Student: The target is a polyketide cyclase/dehydrase, with this sequence: MWTHEESIEIDATPAQVWAVFADVPGWQRWNAGIERIQLHGPFATGTTFTMQPPGTDAFVSTLIAVDEQQAFTDETLIDETRVVVDHRIEALSPRRVRVTYATQITGPEAASIGPQVTGDFGDVLRALKRIAEEAG

The starting binder is a nanobody, numbered sequentially along its chain: QVQLVESGGGLVQAGGSLRLSCAASGFTSPIILMAWYRQAPGKEREWVAAIETRDGSTKYADSVKGRFTISRDNAKNTVYLQMNSLKPEDTAVYYCYVVSRSEYWGQGTQVTVSA

Predicted starting complex, target first:
Amino acid sequence: MWTHEESIEIDATPAQVWAVFADVPGWQRWNAGIERIQLHGPFATGTTFTMQPPGTDAFVSTLIAVDEQQAFTDETLIDETRVVVDHRIEALSPRRVRVTYATQITGPEAASIGPQVTGDFGDVLRALKRIAEEAG
Amino acid sequence: QVQLVESGGGLVQAGGSLRLSCAASGFTSPIILMAWYRQAPGKEREWVAAIETRDGSTKYADSVKGRFTISRDNAKNTVYLQMNSLKPEDTAVYYCYVVSRSEYWGQGTQVTVSA
């Protein structure tokens, strides 16, 4: 099993961060790791989405949990390797949150895939912070 | 080169049925998902149904559950949408959507349901 966590504090409410998360088509505007994204239904547990990073093949992920204003979790299966990313919102005060991206990877390629999946999370979280604070 | 060819659209009375087909050709990598979207005049394109090729699992928009069925040919790259109990609000251009190394969109086939 390979795991990684990364967090950032954002001067926004849980609802403001959630509005950014729930706007899945809008993710490509602030997340440089996304060239194309297509949500195949509502932002809800069970919905799949197609995601394509710049210069790489597209893949399909499943929203396996969506807990409004608290967290969402996606799962991607690559052959026998399973990548799960949990996106948590923890309220610190009425207008300040901690957002954590927690990754768990299992299967034969976990150690080689892990750094590639999570390597840009610092930049992604800083971009999320900018967008969520601008909406506020 | 990749081609998506939709067929089966047309004019039908409310309560009727149509079967859409999308033949996918020219793919050099495995297809991982096939789906149908639709767009009514003046509205955004919306998802209708999807089928994953890995396990054959299917998902449907709430507005079409129980009336529409997505399926694919075992041997290949053809996806179908069986549309039963059609309503005027189902009137739209229906687009085939396929994911392989990239996403691909068909040119669309018109479905018109008269009252």
């Amino acid at each position: 099993m390979w795991t990684h966590e990364e967090s950032i504090e954002i001067d926004a409410t849980p609802a403001q961060v959630w509005a950014v998360f729930a706007d899945v088509p809008g993710w490509q505007r602030w997340n440089a790791g996304i060239e194309r994204i297509q949500l195949h239904g509502p932002f809800a547990t069970g919905t799949t989405f197609t995601m394509q990073p710049p210069g790489t093949d597209a893949f399909v992920s499943t929203l396996i949990a969506v807990d409004e204003q608290q967290a969402f979790t996606d799962e991607t299966l690559i052959d026998e390797t399973r990548v799960v990313v949990d996106h948590r919102i923890e309220a610190l005060s009425p207008r300040r949150v901690r957002v954590t991206y927690a990754t768990q990877i299992t299967g034969p390629e976990a150690a080689s895939i892990g750094p590639q999946v999570t390597g840009d999370f610092g930049d992604v979280l800083r971009a999320l912070k900018r967008i969520a604070e601008e909406a506020g | 080169q990749v081609q998506l060819v939709e067929s089966g659209g047309g004019l039908v009375q409310a309560g009727g049925s149509l079967r859409l087909s999308c033949a996918a050709s020219g793919f050099t990598s495995p297809i991982i998902l096939m789906a149908w979207y639709r767009q009514a005049p003046g509205k955004e394109r919306e998802w209708v149904a999807a089928i994953e090729t890995r396990d054959g699992s299917t998902k449907y928009a709430d507005s079409v559950k129980g009336r529409f069925t997505i399926s694919r040919d075992n041997a290949k790259n053809t996806v179908y949408l069986q549309m039963n109990s059609l309503k005027p609000e189902d009137t739209a251009v229906y687009y085939c959507y396929v994911v392989s190394r990239s996403e691909y969109w068909g040119q669309g086939t018109q479905v018109t349901v008269s009252a």

Where do they meet?

Tutor: On target strands carrying R36, Q38, T48, T50, Q52, F59, V60 and L77, and loops carrying H40, G41, D57, A58 and D79. The structures are computed, as is every verdict on whether a change helps, hurts or preserves binding. Each step modifies the parent, the best binder so far.

Student: The first step is I32F, in CDR1, where isoleucine rests against target F59 and V60. What happens?

Tutor: It is predicted to impair binding. The model finds no reliable placement for the variant; perhaps the ring is too bulky for this hydrophobic patch.

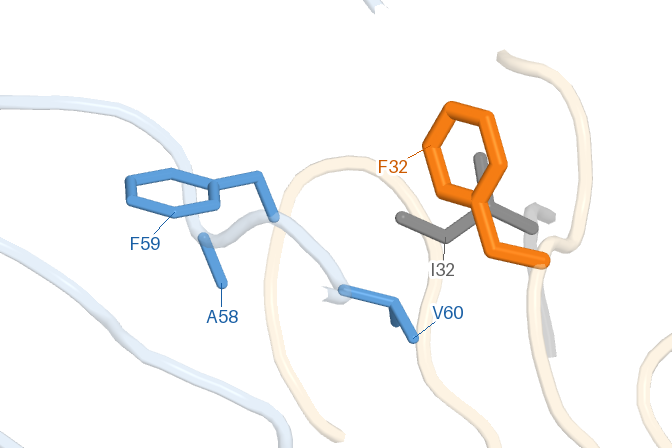
I32F beside target A58, F59 and V60, with the old side chain gray, the new one orange and target residues blue. Here and below, any dashes link polar atoms that lie close in one sampled model; some don't hold up in repeat predictions, and the text doesn't count them.

Student: In CDR3, E103 forms a salt bridge with target R36. What about E103R?

Tutor: That is predicted to be deleterious, and the docking becomes uncertain. Two positive charges facing each other probably repel.

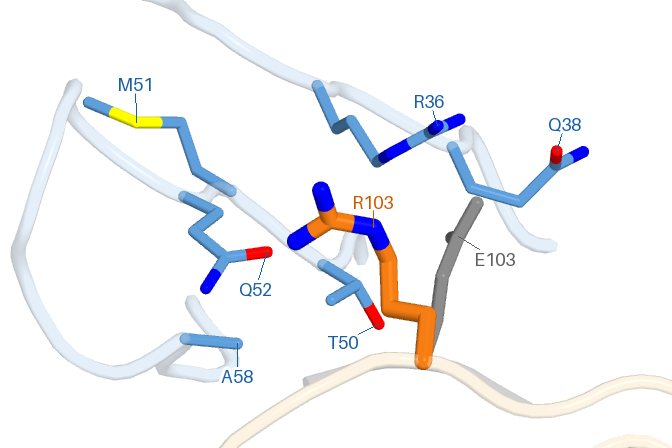
E103R overlaid on the parent's pose, near target R36, Q38 and Q52.

Student: Y97, also in CDR3, lies against target Q38 and H40 and hydrogen-bonds to T50. And Y97V?

Tutor: The variant is expected to be a weaker binder, with no dependable pose. Valine lacks both the broad ring and the hydroxyl, which likely matter here.

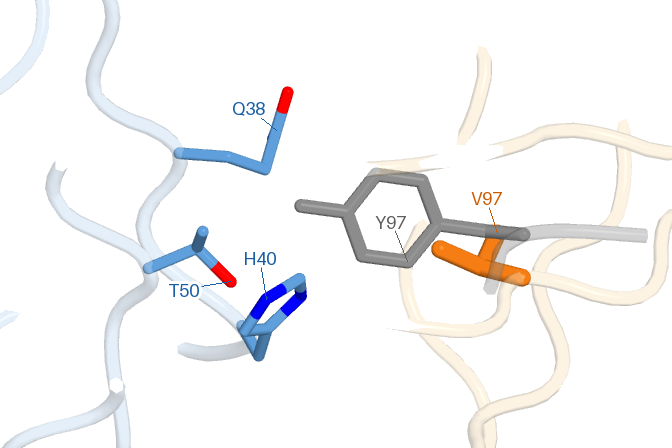
Y97V with target Q38, H40 and T50.

Student: V99 in CDR3 sits against target T50 and V60. How does V99F fare?

Tutor: It is less likely to bind, by the model, which cannot settle on an arrangement. The space may suit only a compact side chain.

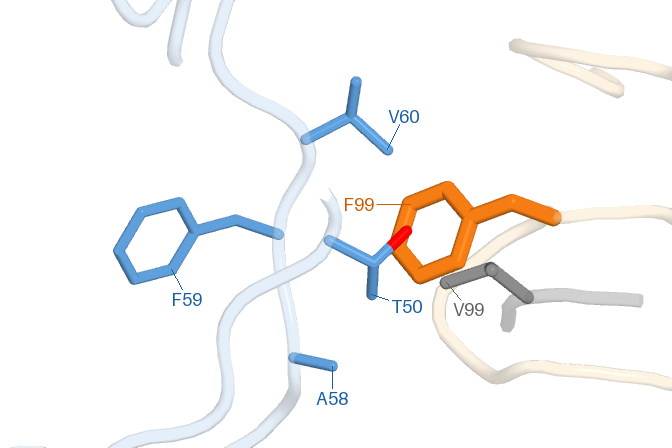
V99F among target T50, A58, F59 and V60.

Student: Y97S replaces the tyrosine touching target Q38, H40 and T50 with another hydroxyl-bearing residue. The result?

Tutor: Binding is predicted to suffer, and no trustworthy complex emerges. Serine is presumably too short to put its hydroxyl where tyrosine does.

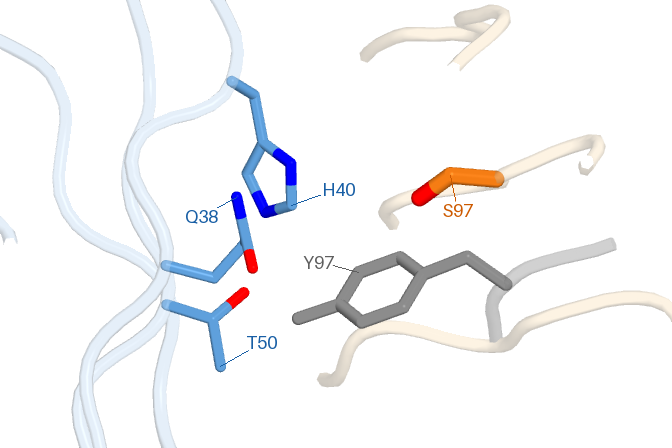
Y97S with target Q38, H40 and T50.

Student: What if E103F puts a ring in place of the glutamate paired with target R36?

Tutor: This is predicted to impair binding, leaving the pose unresolved. An aromatic ring can stack on arginine, but here it seems a poor substitute for a negative charge.

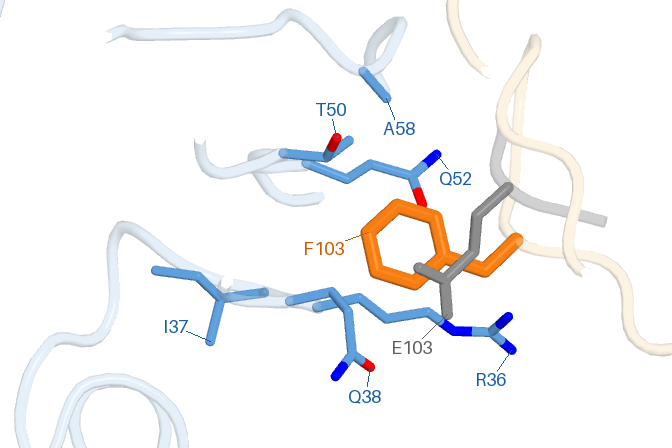
E103F near target R36, Q38, T50 and Q52.

Student: S100 in CDR3 only grazes target A58. What does S100P do?

Tutor: It is predicted to be deleterious, with no convincing placement. That faint contact explains little, but proline could distort the loop beside binder R101, whose backbone bonds to the target.

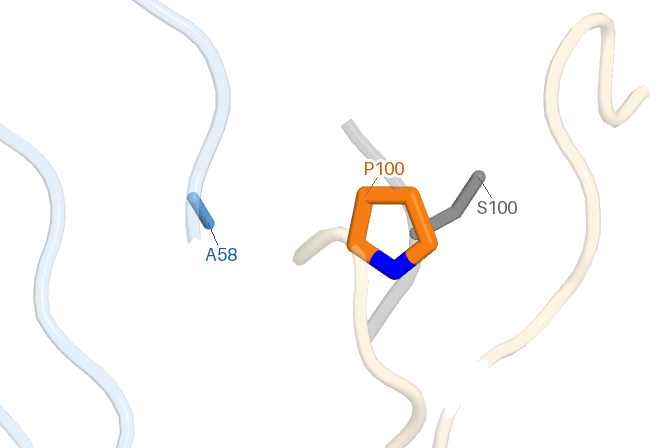
S100P overlaid on the parent's pose, near target A58.

Student: And S100K, at that same serine by target A58?

Tutor: Expect a weaker binder, again without a firm pose. With proline and lysine both losing, the loop may prefer a small, adaptable residue here.

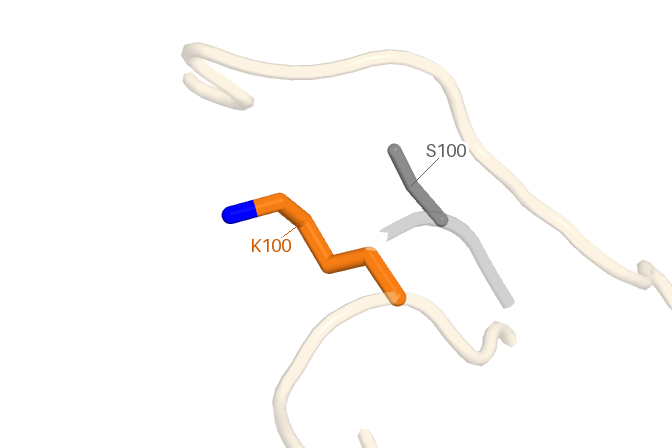
S100K, with no target residue close enough to be drawn.

Student: How about V99P, for the valine against target T50 and V60?

Tutor: The model rates it less likely to bind and cannot place it with confidence. Proline is compact but removes a backbone NH and restricts the chain, so shape probably matters as well as size.

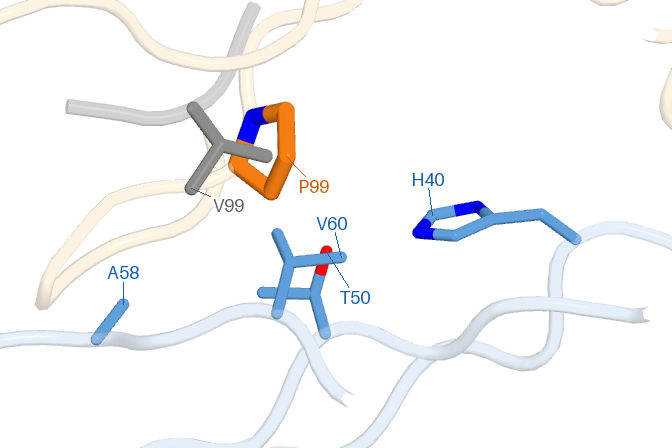
V99P overlaid on the parent's pose, near target H40, T50, A58 and V60.

Student: In CDR2, E52 brushes target T48 and T62. What comes of E52L?

Tutor: It is predicted to improve binding greatly, and becomes the parent. Leucine lightly touches target T48 and V60, while binder K59 stops packing on target G46 and binder E103 loses its salt bridge. The contacts hardly explain the gain; possibly a medium-sized nonpolar residue avoids the cost of partly burying a charge.

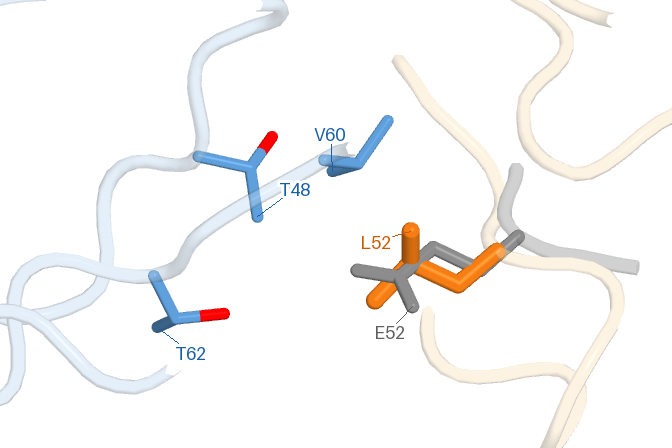
E52L beside target T48, V60 and T62.

Student: In this parent, R54 in CDR2 lies on target L77 and hydrogen-bonds to the backbone of D79. What about R54K?

Tutor: It is expected to be a much weaker binder. Lysine barely reaches either residue, and the hydrogen bond is gone. The charge is unchanged, so arginine's length and flat, hydrogen-bonding tip are probably what count.

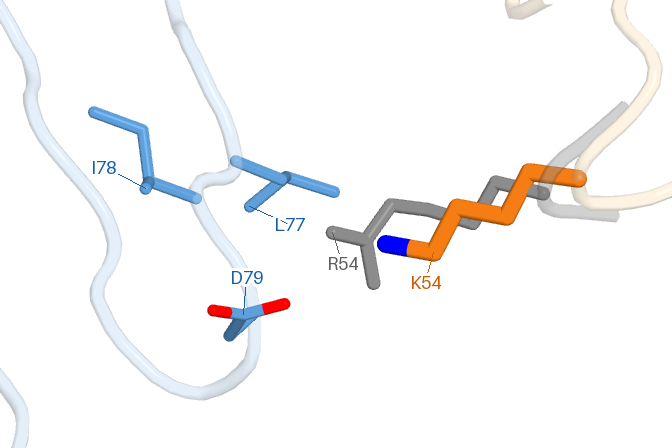
R54K with target L77, I78 and D79.

Student: R101 in CDR3 packs and forms a salt bridge with target D57, and its backbone bonds to target Q52 and A58. And R101M?

Tutor: That is predicted to impair binding. Methionine keeps the packing and both backbone bonds, and binder K59 and V99 gain contact with target G46 and V60, respectively. The missing salt bridge is the likely cost.

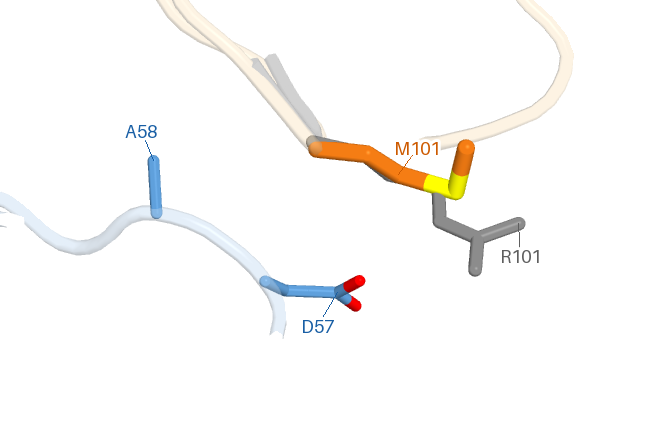
R101M beside target D57 and A58.

Student: Y97K puts a long, charged chain where tyrosine meets target Q38, H40 and T50. How does it do?

Tutor: It is far less likely to bind, by the model, and has no credible pose. Like valine and serine, lysine apparently cannot replace a flat ring tipped with a hydroxyl.

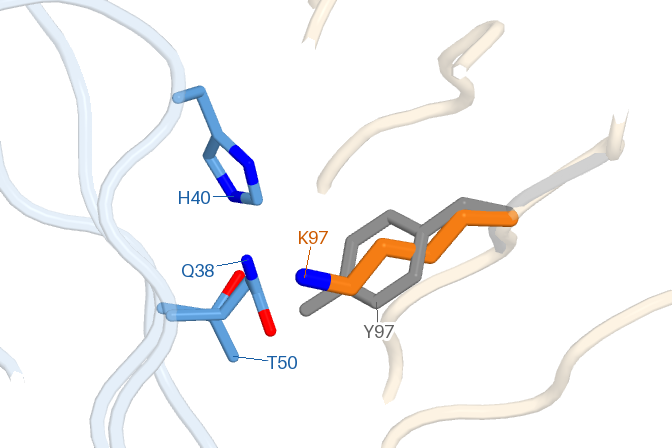
Y97K overlaid on the parent's pose, near target Q38, H40 and T50.

Student: L52 makes only light contact with target T48 and V60. What does L52W bring?

Tutor: It is predicted to be strongly deleterious, and the binder's position becomes uncertain. Tryptophan is probably too large for a spot that accommodates leucine.

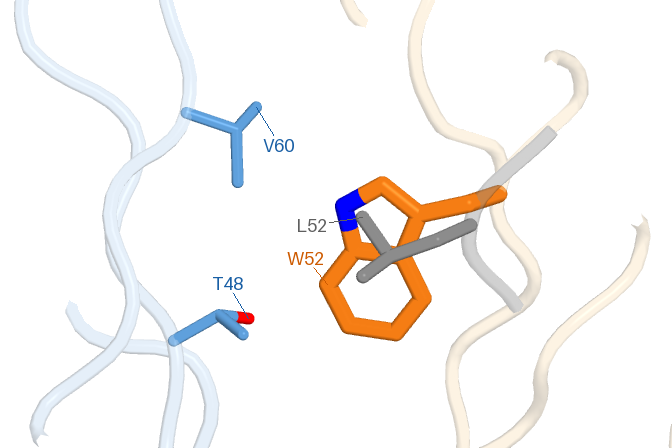
L52W with target T48 and V60.

Student: S102 in CDR3 skims target Q52 and A58. What about S102R?

Tutor: This is predicted to be beneficial, so the parent now carries E52L/S102R. Arginine touches the same residues just as lightly, but neighbouring binder E103 regains its salt bridge with target R36. The benefit may be indirect, through the positioning of the loop.

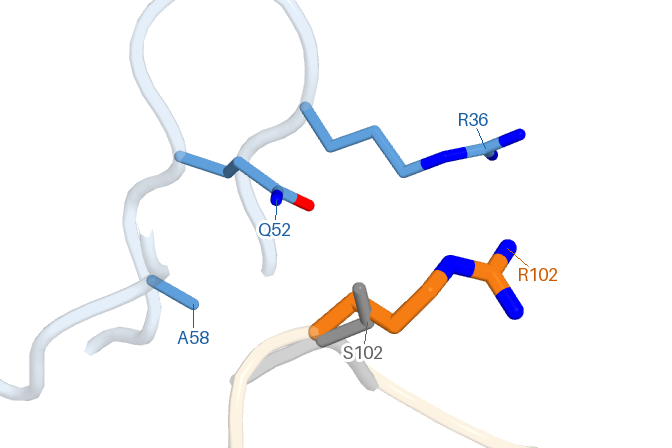
S102R near target R36, Q52 and A58.

Student: I32V shortens the isoleucine resting on target F59 and V60. What is the verdict?

Tutor: The variant is expected to bind more weakly. Valine loses F59 and only grazes V60. Since phenylalanine also loses, isoleucine seems the closest fit of the three.

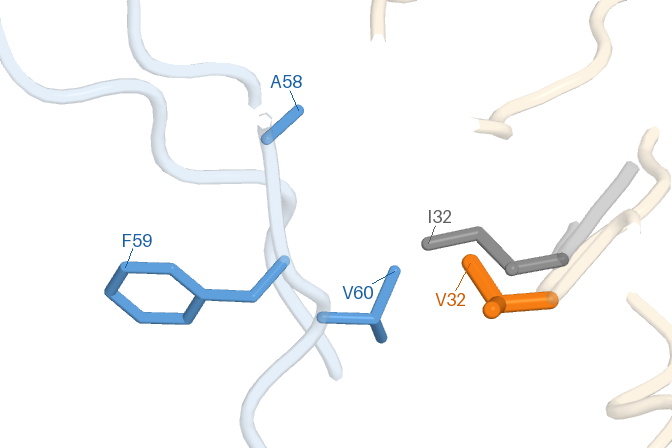
I32V beside target A58, F59 and V60.

Student: In the current parent, V99 packs on target T50. How does V99F fare in this setting?

Tutor: It is predicted to impair binding severely. The ring contacts target T50, A58, F59 and V60; binder L33 gains target T48, and binder W47 gains P42 and a bond to the H40 backbone. However, binder I32, L33 and Y37 lose their packing on target F59, V60 and H40, respectively. The ring seems to displace its neighbours, so new contacts need not mean a better fit.

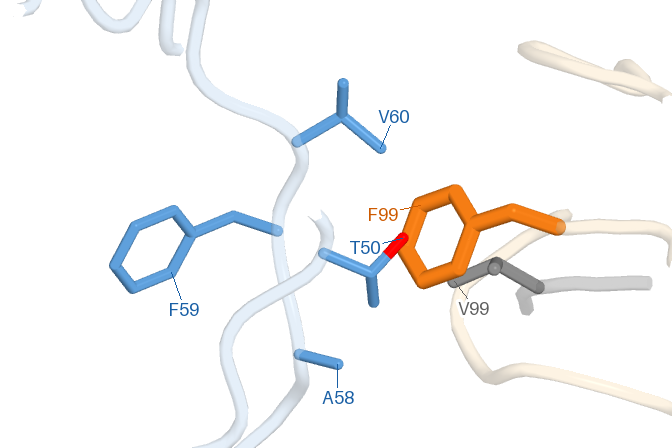
V99F among target T50, A58, F59 and V60.

Student: Which design is best overall?

Tutor: E52L/S102R, which has a confidently modelled interface and is expected to be a much stronger binder than the start: QVQLVESGGGLVQAGGSLRLSCAASGFTSPIILMAWYRQAPGKEREWVAAILTRDGSTKYADSVKGRFTISRDNAKNTVYLQMNSLKPEDTAVYYCYVVSRREYWGQGTQVTVSA

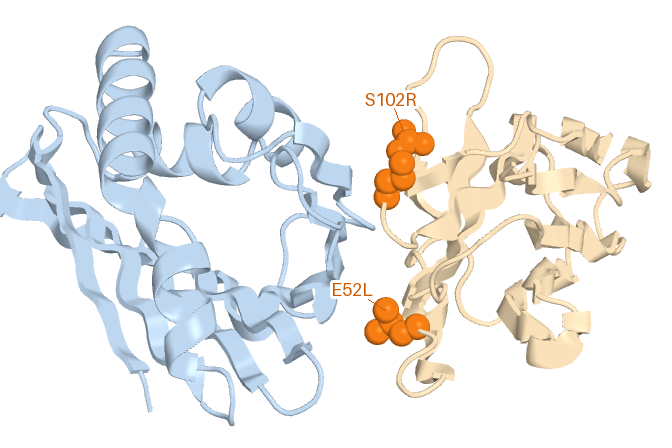
The final complex, target pale blue and binder pale orange, with side chains that differ from the start as orange spheres.

Student: So what does this target want from a binder?

Tutor: The predictions favor tyrosine at binder 97, spanning target Q38, H40 and T50, and closely fitted aliphatic residues: isoleucine at 32 against target F59 and V60, valine at 99 against T50, and leucine at 52 near T48 and V60. Around these, they favor binder R54 reaching target L77 and the D79 backbone, binder R101 pairing with target D57, and binder E103 pairing with target R36. Arginine is preferred to serine at 102, and serine is best kept at 100. Framework residues Y37, W47 and W105 also cover the target's Q38 to G41 stretch, though they are not varied here.

They disfavor large rings at binder 32, 52 and 99, proline at 99 or 100, lysine at 54, 97 or 100, shorter side chains at 32 or 97, and giving up the charge at 101 or 103.